The starting design is a 79-residue minibinder that lays two helices and a strand against a DUF4232 domain-containing protein from Nocardia.

Target: MSLKNGRAQRFSVRTGVVAAATIGAVIGLTGPAAAGTTDPAVQFTPTLTRLPGSNCAAIINAETTPQPRSGEFAVKVTITRTGESCGAFRIAVNWRNLDSGSTGGQSDRVDENGVLEQPGGVITGMGMGPGRGRVEAWIDPTDESYPQRQDLEHIAGTVSVTLG

Starting design: DDEEKKARKRKRREIRFLEKFLEKVEKDGGDEDEEYEYDVKYKVKDDDEEEEYDYKIKVKASPKTIKRYLNLILDGLKN

Co-folded model of the target and the binder:
Amino acid sequence: MSLKNGRAQRFSVRTGVVAAATIGAVIGLTGPAAAGTTDPAVQFTPTLTRLPGSNCAAIINAETTPQPRSGEFAVKVTITRTGESCGAFRIAVNWRNLDSGSTGGQSDRVDENGVLEQPGGVITGMGMGPGRGRVEAWIDPTDESYPQRQDLEHIAGTVSVTLG
Amino acid sequence: DDEEKKARKRKRREIRFLEKFLEKVEKDGGDEDEEYEYDVKYKVKDDDEEEEYDYKIKVKASPKTIKRYLNLILDGLKN
């Protein structure tokens, strides 16, 4: 797919451009300021989603949070819903480690009051350890269908971070 | 209260984002159901601070569908 009339500009400072072309450059061009377990929070682009219910939708803002172990991250989500009597749903954080090729993710339930069941609004757990490297992550809201959850109609928020 | 103040700031930021995203979709979106990439850049002034945001958003949906989402959420936030 080619871009018809949009302009693709990267906000290079915010995205943390990584130049892996030289031996010493496996750590980005601006250094490792965004790497490691003490990294500052990095914002996802906002996720927009339909929710179960009549005229229900949400904007989900998310940011990474540092974790004690190297190669792990968590995601704090903030959910703003619109509509009346919107149903429960799930938020999945999916990721890919571009250096190792590993993929994975973690999901959590948001109840009918719009509250993430994980305390503090933080998605964390065994699925949130991509390992060290350049990691891309994105938000996939889903329903609660069985046996397979179905994606809600959405625009996924994304983030790129280097985990050290 | 600090929590109420934070919620109001967040809401202003969300509204500003949605307004700018809608503006970009209206300006740069085509008519076809294709993958589009939008550069959404905006500033939010809170008290004595100005925050700047610059998002690159890839969307695989028609501009009509995106506008419907944006307007649905905007209308809900502004009420």

On the binder's first helix, Phe17, Leu18 and Phe21 gather around target Leu48, while Glu14 hydrogen-bonds to target Asn61 and Thr80. On the second helix, Ile73 also meets target Leu48, and Tyr69 reaches target Arg50 and Glu153. The second strand sets Tyr55 against target Thr45 and Pro46, and Val59 against target Ile155.

Every structure and binding effect here is a model's estimate, presumably sensible but never measured. Each variant makes substitutions in the incumbent, the best binder design so far.

## Variant 1: position 34

Glu34Val sends computed binding sharply down. The loop glutamate has no steady contact with the target, yet with valine the model cannot place the binder confidently. The contacts do not explain why.

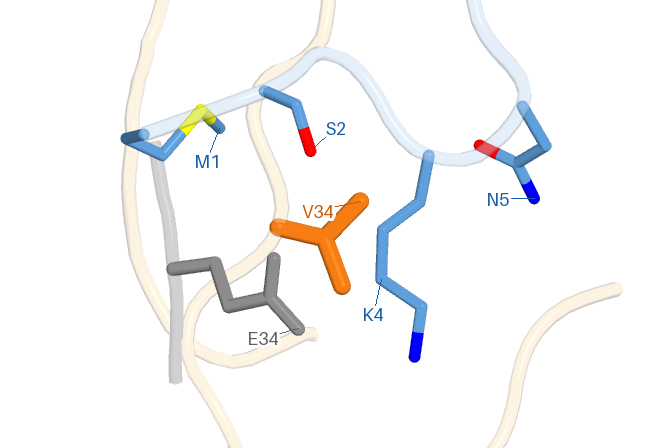
Glu34Val overlaid on the earlier pose, with the old side chain gray, the new one orange, and target Met1, Ser2, Lys4 and Asn5 blue. In every panel, a dashed line is a polar contact in that particular model; only those that persist from model to model count as bonds in the text.

## Variant 2: positions 21 and 36

Phe21Ile with Tyr36Asn is predicted to weaken binding greatly. Phe21 rests on target Leu48 and Ile155, Tyr36 has no lasting partner on the target, and the variant finds no reliable pose. The smaller isoleucine may cover that hydrophobic patch poorly, but either substitution could be responsible.

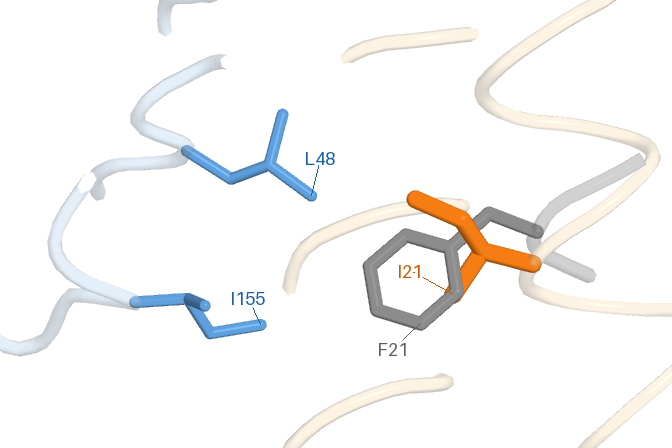
Phe21Ile overlaid on the earlier pose, beside target Leu48 and Ile155.

## Variant 3: positions 28, 29 and 32

With Asp28Tyr, Gly29Ser and Glu32Arg, the design is far less likely to bind, by the model. None of the original residues steadily touches the target, and the variant's placement is uncertain. Losing glycine might strain the turn after the first helix, though the contacts offer no explanation.

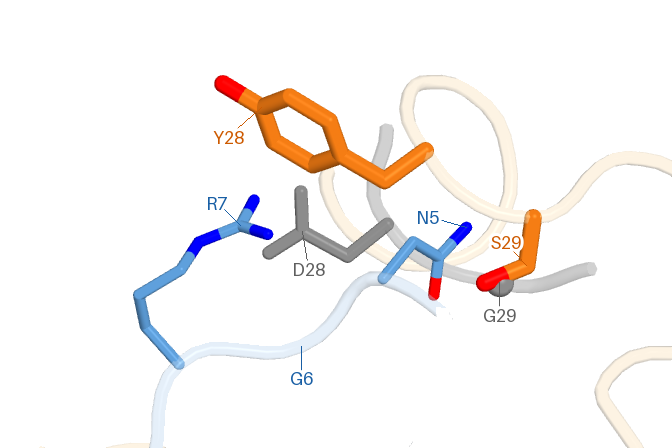
Asp28Tyr and Gly29Ser overlaid on the earlier pose, near target Asn5, Gly6 and Arg7.

## Variant 4: positions 29 and 55

Gly29Gln plus Tyr55Phe is expected to reduce affinity severely. Tyr55 lies against target Thr45 and Pro46; phenylalanine keeps its ring, yet no convincing pose emerges. The cause could be the missing hydroxyl or, again, the loss of Gly29. The starting design remains the incumbent.

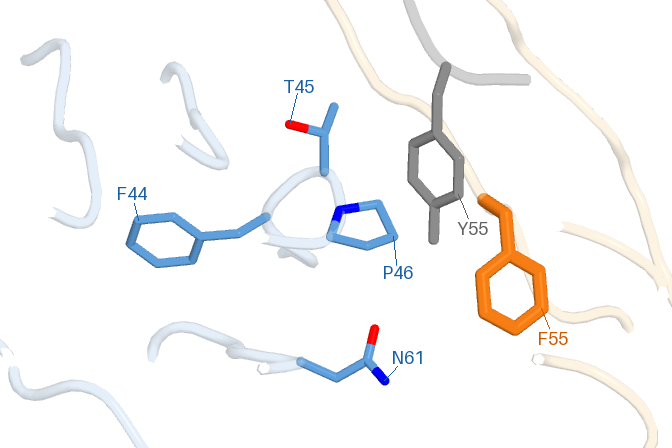
Tyr55Phe overlaid on the earlier pose, with target Phe44, Thr45, Pro46 and Asn61.

## Variant 5: position 14

Glu14Asn is predicted to boost binding. Asparagine keeps the contact with target Ile59 and the hydrogen bond to target Asn61, giving up the one to target Thr80. The binder shifts, and its Arg13 gains a hydrogen bond to target Gln43. A short, neutral amide may suit this uncharged patch better than a carboxylate, which is costly to remove from water. This variant becomes the incumbent.

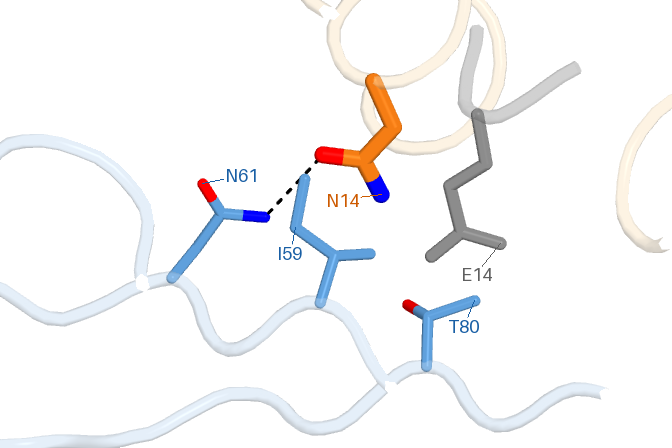
Glu14Asn beside target Ile59, Asn61 and Thr80.

## Variant 6: positions 58 and 69

With Lys58Glu and Tyr69Leu, computed binding goes up. Neither residue at 58 makes steady contact. Leu69 gives up tyrosine's packing and hydrogen bond with target Glu153, stays against target Arg50, His154 and Ile155, and adds target Leu48 and Thr49. As the pose adjusts, Arg13 leaves target Gln43 and Phe17 leaves target Ile59. Leucine plausibly joins the hydrophobic cluster more snugly, although this pairing cannot assign credit. Both substitutions are carried forward.

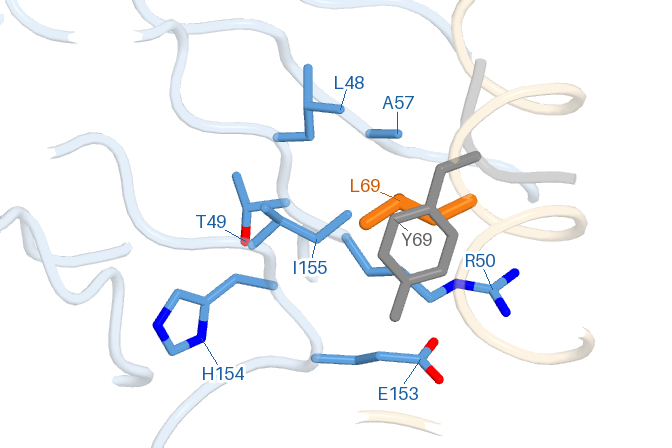
Tyr69Leu among target Leu48, Thr49, Arg50, Glu153, His154 and Ile155.

## Variant 7: position 10

Arg10Glu leaves computed binding about level. Glutamate still touches target Thr78 and adds a hydrogen bond to target Asn61, while Arg13 regains target Gln43 and Phe17 regains target Ile59. Extra contacts need not improve a prediction, and the incumbent stays.

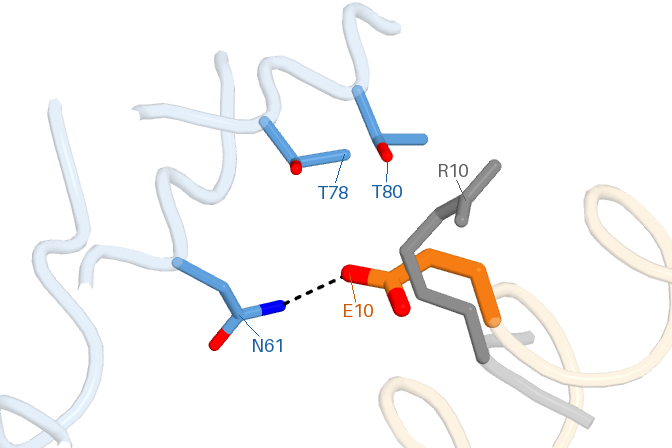
Arg10Glu with target Asn61, Thr78 and Thr80.

## Variant 8: position 30

Gly30Trp is predicted to diminish binding. The pose moves, but neither residue holds a target contact, so any cause is probably indirect. The loop may need glycine's backbone freedom.

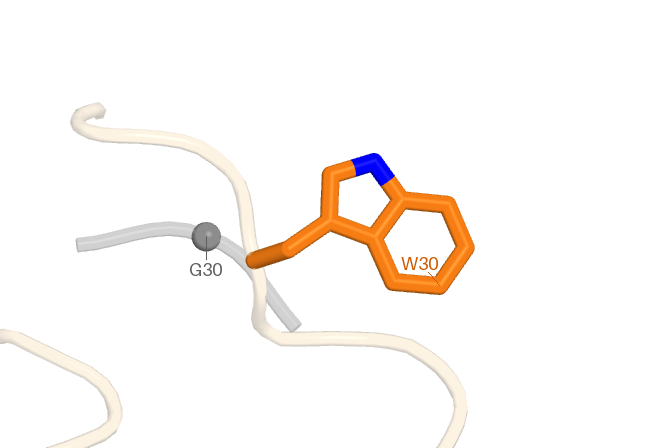
Gly30Trp with the old binder overlaid on the new pose and no target residue close enough to draw.

## Variant 9: positions 13, 18 and 53

Arg13Lys, Leu18Phe and Tyr53Ile together are expected to reduce affinity greatly. Of these positions only 18 steadily meets the target, where phenylalanine spreads from target Leu48 onto Pro46 and Ile59. The second helix gains contacts, but Arg10 loses target Thr78, Asn14 its hydrogen bond to target Asn61, and Phe17 its hold on target Leu48. The larger ring may displace the first helix, though it is not tested alone.

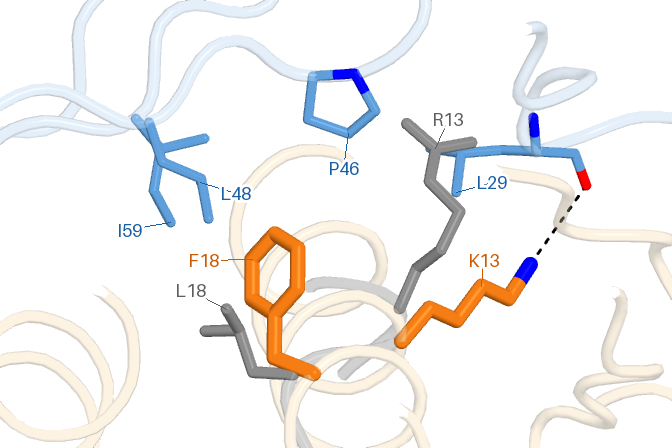
Leu18Phe and Arg13Lys, old binder overlaid on the new pose, with target Leu29, Pro46, Leu48 and Ile59.

## Variant 10: positions 34, 35 and 67

Glu34Val, Glu35Leu and Lys67Arg make little difference to predicted binding and are not kept. None of these positions engages the target steadily, before or after. Val34, so costly in the starting design, is tolerated here, which suggests that its effect depends on the surrounding sequence.

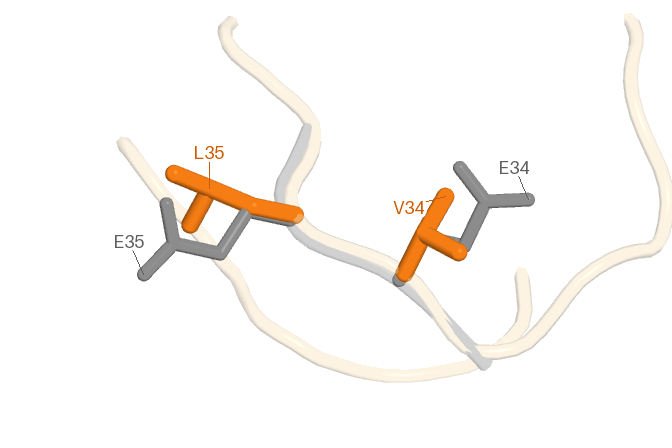
Glu35Leu and Glu34Val, old binder overlaid on the new pose, with no target residue near enough to show.

## Variant 11: positions 27, 56 and 65

With Lys27Gln, Lys56Glu and Thr65Lys, computed binding goes far down. Position 27 stays off the interface. Lys56 grazes target Arg14 and Thr45, whereas glutamate grazes only the latter. Lys65 keeps threonine's contact with target Glu153 and hydrogen-bonds to the backbone of target His154. Meanwhile Phe17 slips off target Leu48, a loss that may outweigh the new bond.

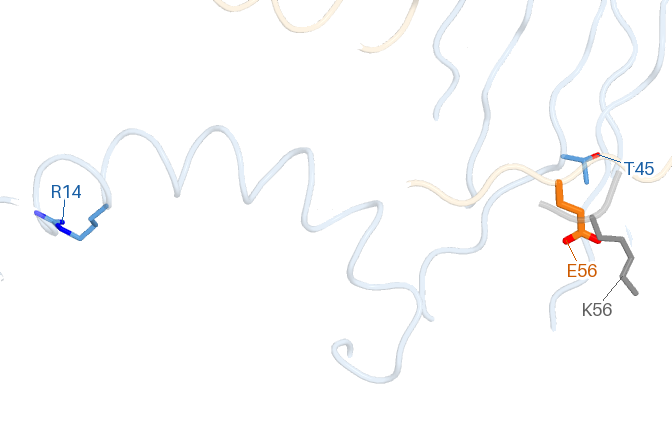
Lys56Glu near target Arg14 and Thr45.

## Variant 12: positions 18, 21 and 52

The combination of Leu18Lys, Phe21Leu and Glu52Leu is predicted to weaken binding drastically. Positions 18 and 21 both release target Leu48, and 21 also releases target Ile155; 52 has no steady contact either way. Despite new contacts elsewhere, Tyr55 leaves target Thr45 and Pro46, and Leu77 leaves target Thr82. Adding a charge while shrinking a neighbor probably breaks up the hydrophobic center.

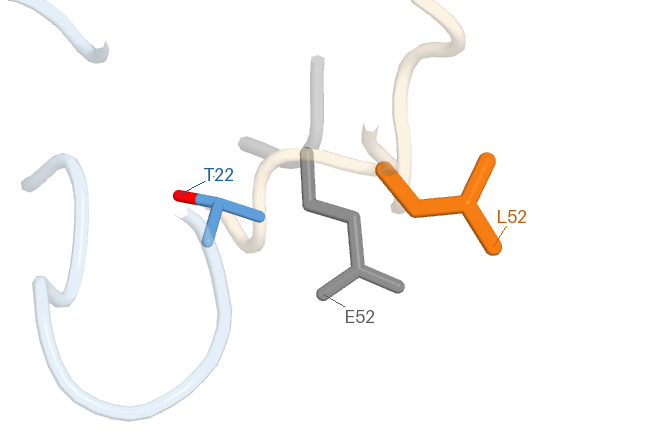
Glu52Leu near target Thr22.

## Variant 13: position 54

Asp54Trp makes the design much less likely to bind, by the model. Neither side chain has a stable target contact, but in the altered pose Phe17 and Phe21 lose target Leu48, and Tyr55 loses target Thr45. The harm seems to come indirectly, through disturbed packing.

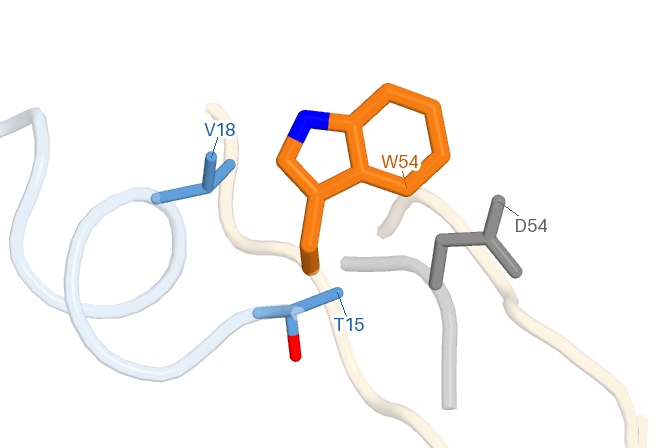
Asp54Trp, old binder overlaid on the new pose, with target Thr15 and Val18.

## Variant 14: positions 10, 34 and 54

Expected affinity holds roughly steady with Arg10His, Glu34Lys and Asp54Leu. His10 drops arginine's contact with target Thr78, position 34 stays free, and Leu54 just brushes target Ser12. Gains may compensate: Arg13, Phe17 and Leu70 reach target Gln43, Ile59 and Leu48, respectively. Position 54 apparently need not be aspartate. The incumbent is retained.

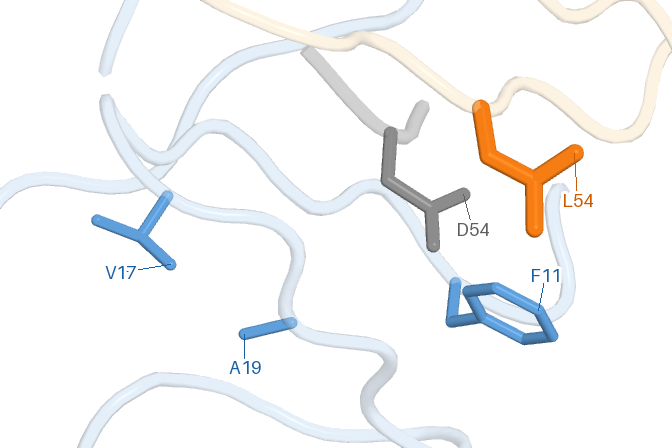
Asp54Leu with target Phe11, Val17 and Ala19.

## Variant 15: positions 32, 37 and 49

After Glu32Ile, Glu37Lys and Glu49Asp, computed binding is essentially unchanged. The pose shifts, but these positions remain without steady target contacts, which may explain the tolerance. None is kept.

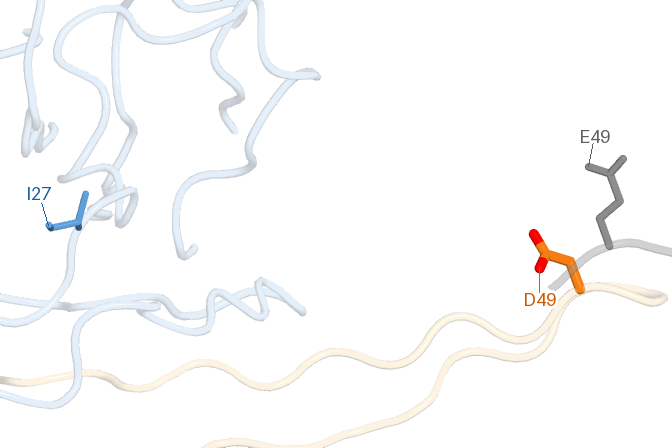
Glu49Asp near target Ile27.

## Variant 16: positions 33, 60 and 65

Asp33Glu, Lys60Asp and Thr65Lys are expected to enhance affinity. Positions 33 and 60 form no lasting contact before or after, and Lys65 only skims target Glu153, against which threonine was packed. The binder resettles, but the contacts do not account for the gain. Thr65Lys also appears in variant 11, so it is no guarantee of improvement. All three substitutions enter the incumbent.

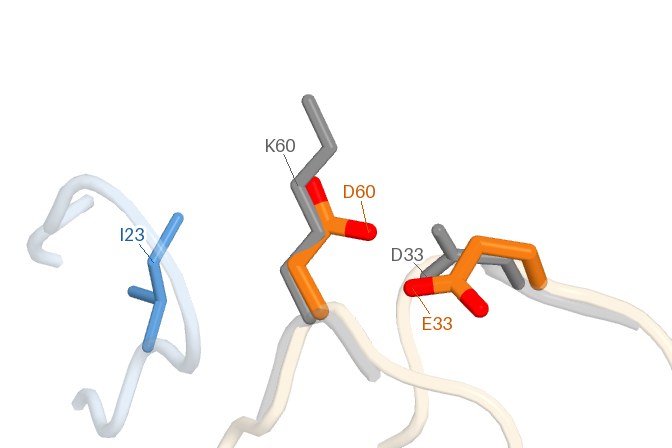
Lys60Asp and Asp33Glu, old binder overlaid on the new pose, with target Ile23.

## Variant 17: positions 57, 58 and 69

Ile57Tyr, Glu58Tyr and Leu69Trp are predicted to diminish binding steeply. Where Ile57 only grazes target Ile155, tyrosine presses on it and on target Thr45, and hydrogen-bonds to the backbone of target Pro46. Tyr58 trades glancing contacts with target Leu3 and Val17 for target Ala8. Trp69 leaves target Leu48, Thr49 and Ile155 for target Arg50 and Glu153. Like tyrosine earlier, this large ring may fit the hydrophobic patch poorly, though the other substitutions could contribute.

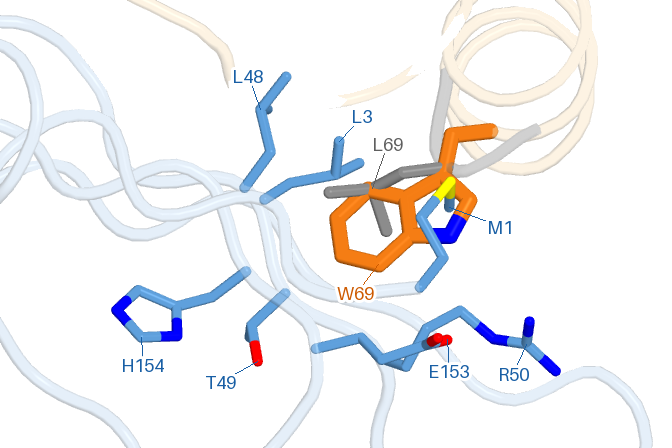
Leu69Trp with target Leu48, Thr49, Arg50, Glu153 and His154.

## Variant 18: position 58

Glu58Lys leaves the design about as likely to bind, by the model. Glutamate lightly touches target Leu3 and Val17, and lysine only the former. This neutral reversal points to Tyr69Leu as the likely source of the gain in variant 6. The incumbent keeps Glu58.

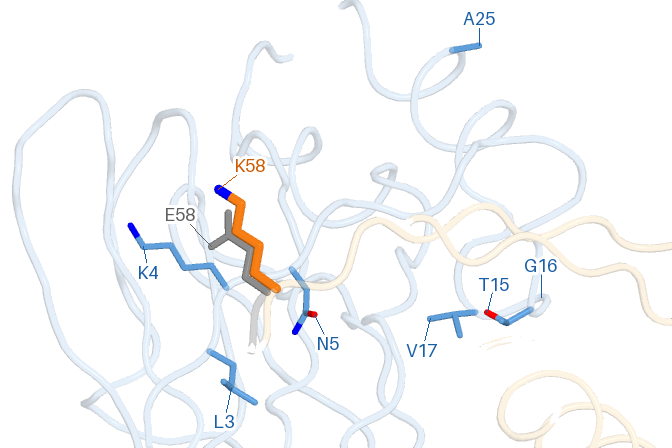
Glu58Lys near target Leu3, Lys4, Asn5 and Val17.

## The resulting design

Variant 16 is the best overall, and is predicted to bind far better than the start. It carries Glu14Asn, Asp33Glu, Lys58Glu, Lys60Asp, Thr65Lys and Tyr69Leu, and its interface is modeled with confidence.

Final design: DDEEKKARKRKRRNIRFLEKFLEKVEKDGGDEEEEYEYDVKYKVKDDDEEEEYDYKIEVDASPKKIKRLLNLILDGLKN

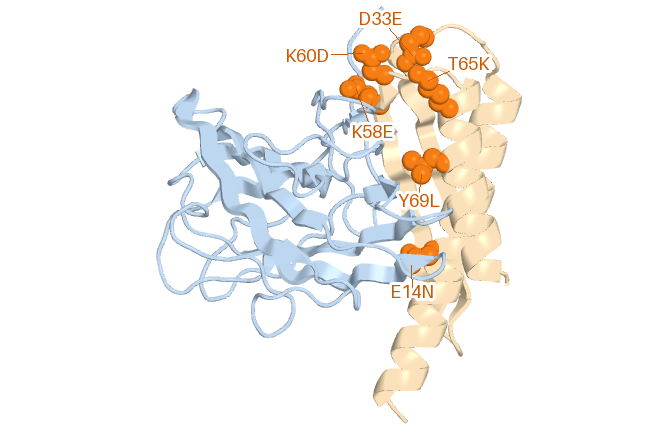
The final complex, with the target pale blue, the binder pale orange, and side chains that differ from the start as orange spheres.

## What this target wants

The predictions favor a hydrophobic cluster around target Leu48, built from binder Phe17, Leu18, Phe21, Leu69 and Ile73, with Phe21, Val59 and Leu69 covering target Ile155. At 69 they appear to prefer leucine to a large aromatic. At 14 they prefer a short, neutral hydrogen-bonding partner for target Asn61 to glutamate. Around this center, Tyr55 rests on target Thr45 and Pro46, Leu72 on target Asn55 and Ala57, and Leu77 on target Thr82. Positions 10 and 58 tolerate either charge, while Glu33, Asp60 and Lys65 are favored as a set, for unclear reasons.

The predictions disfavor changes that pull Phe17 or Phe21 off target Leu48, even when new contacts form elsewhere, and they disfavor tryptophan at 30 or 54. On the weaker evidence of combined substitutions, they also argue against charge or extra bulk at 18, a smaller side chain at 21, and replacing Gly29.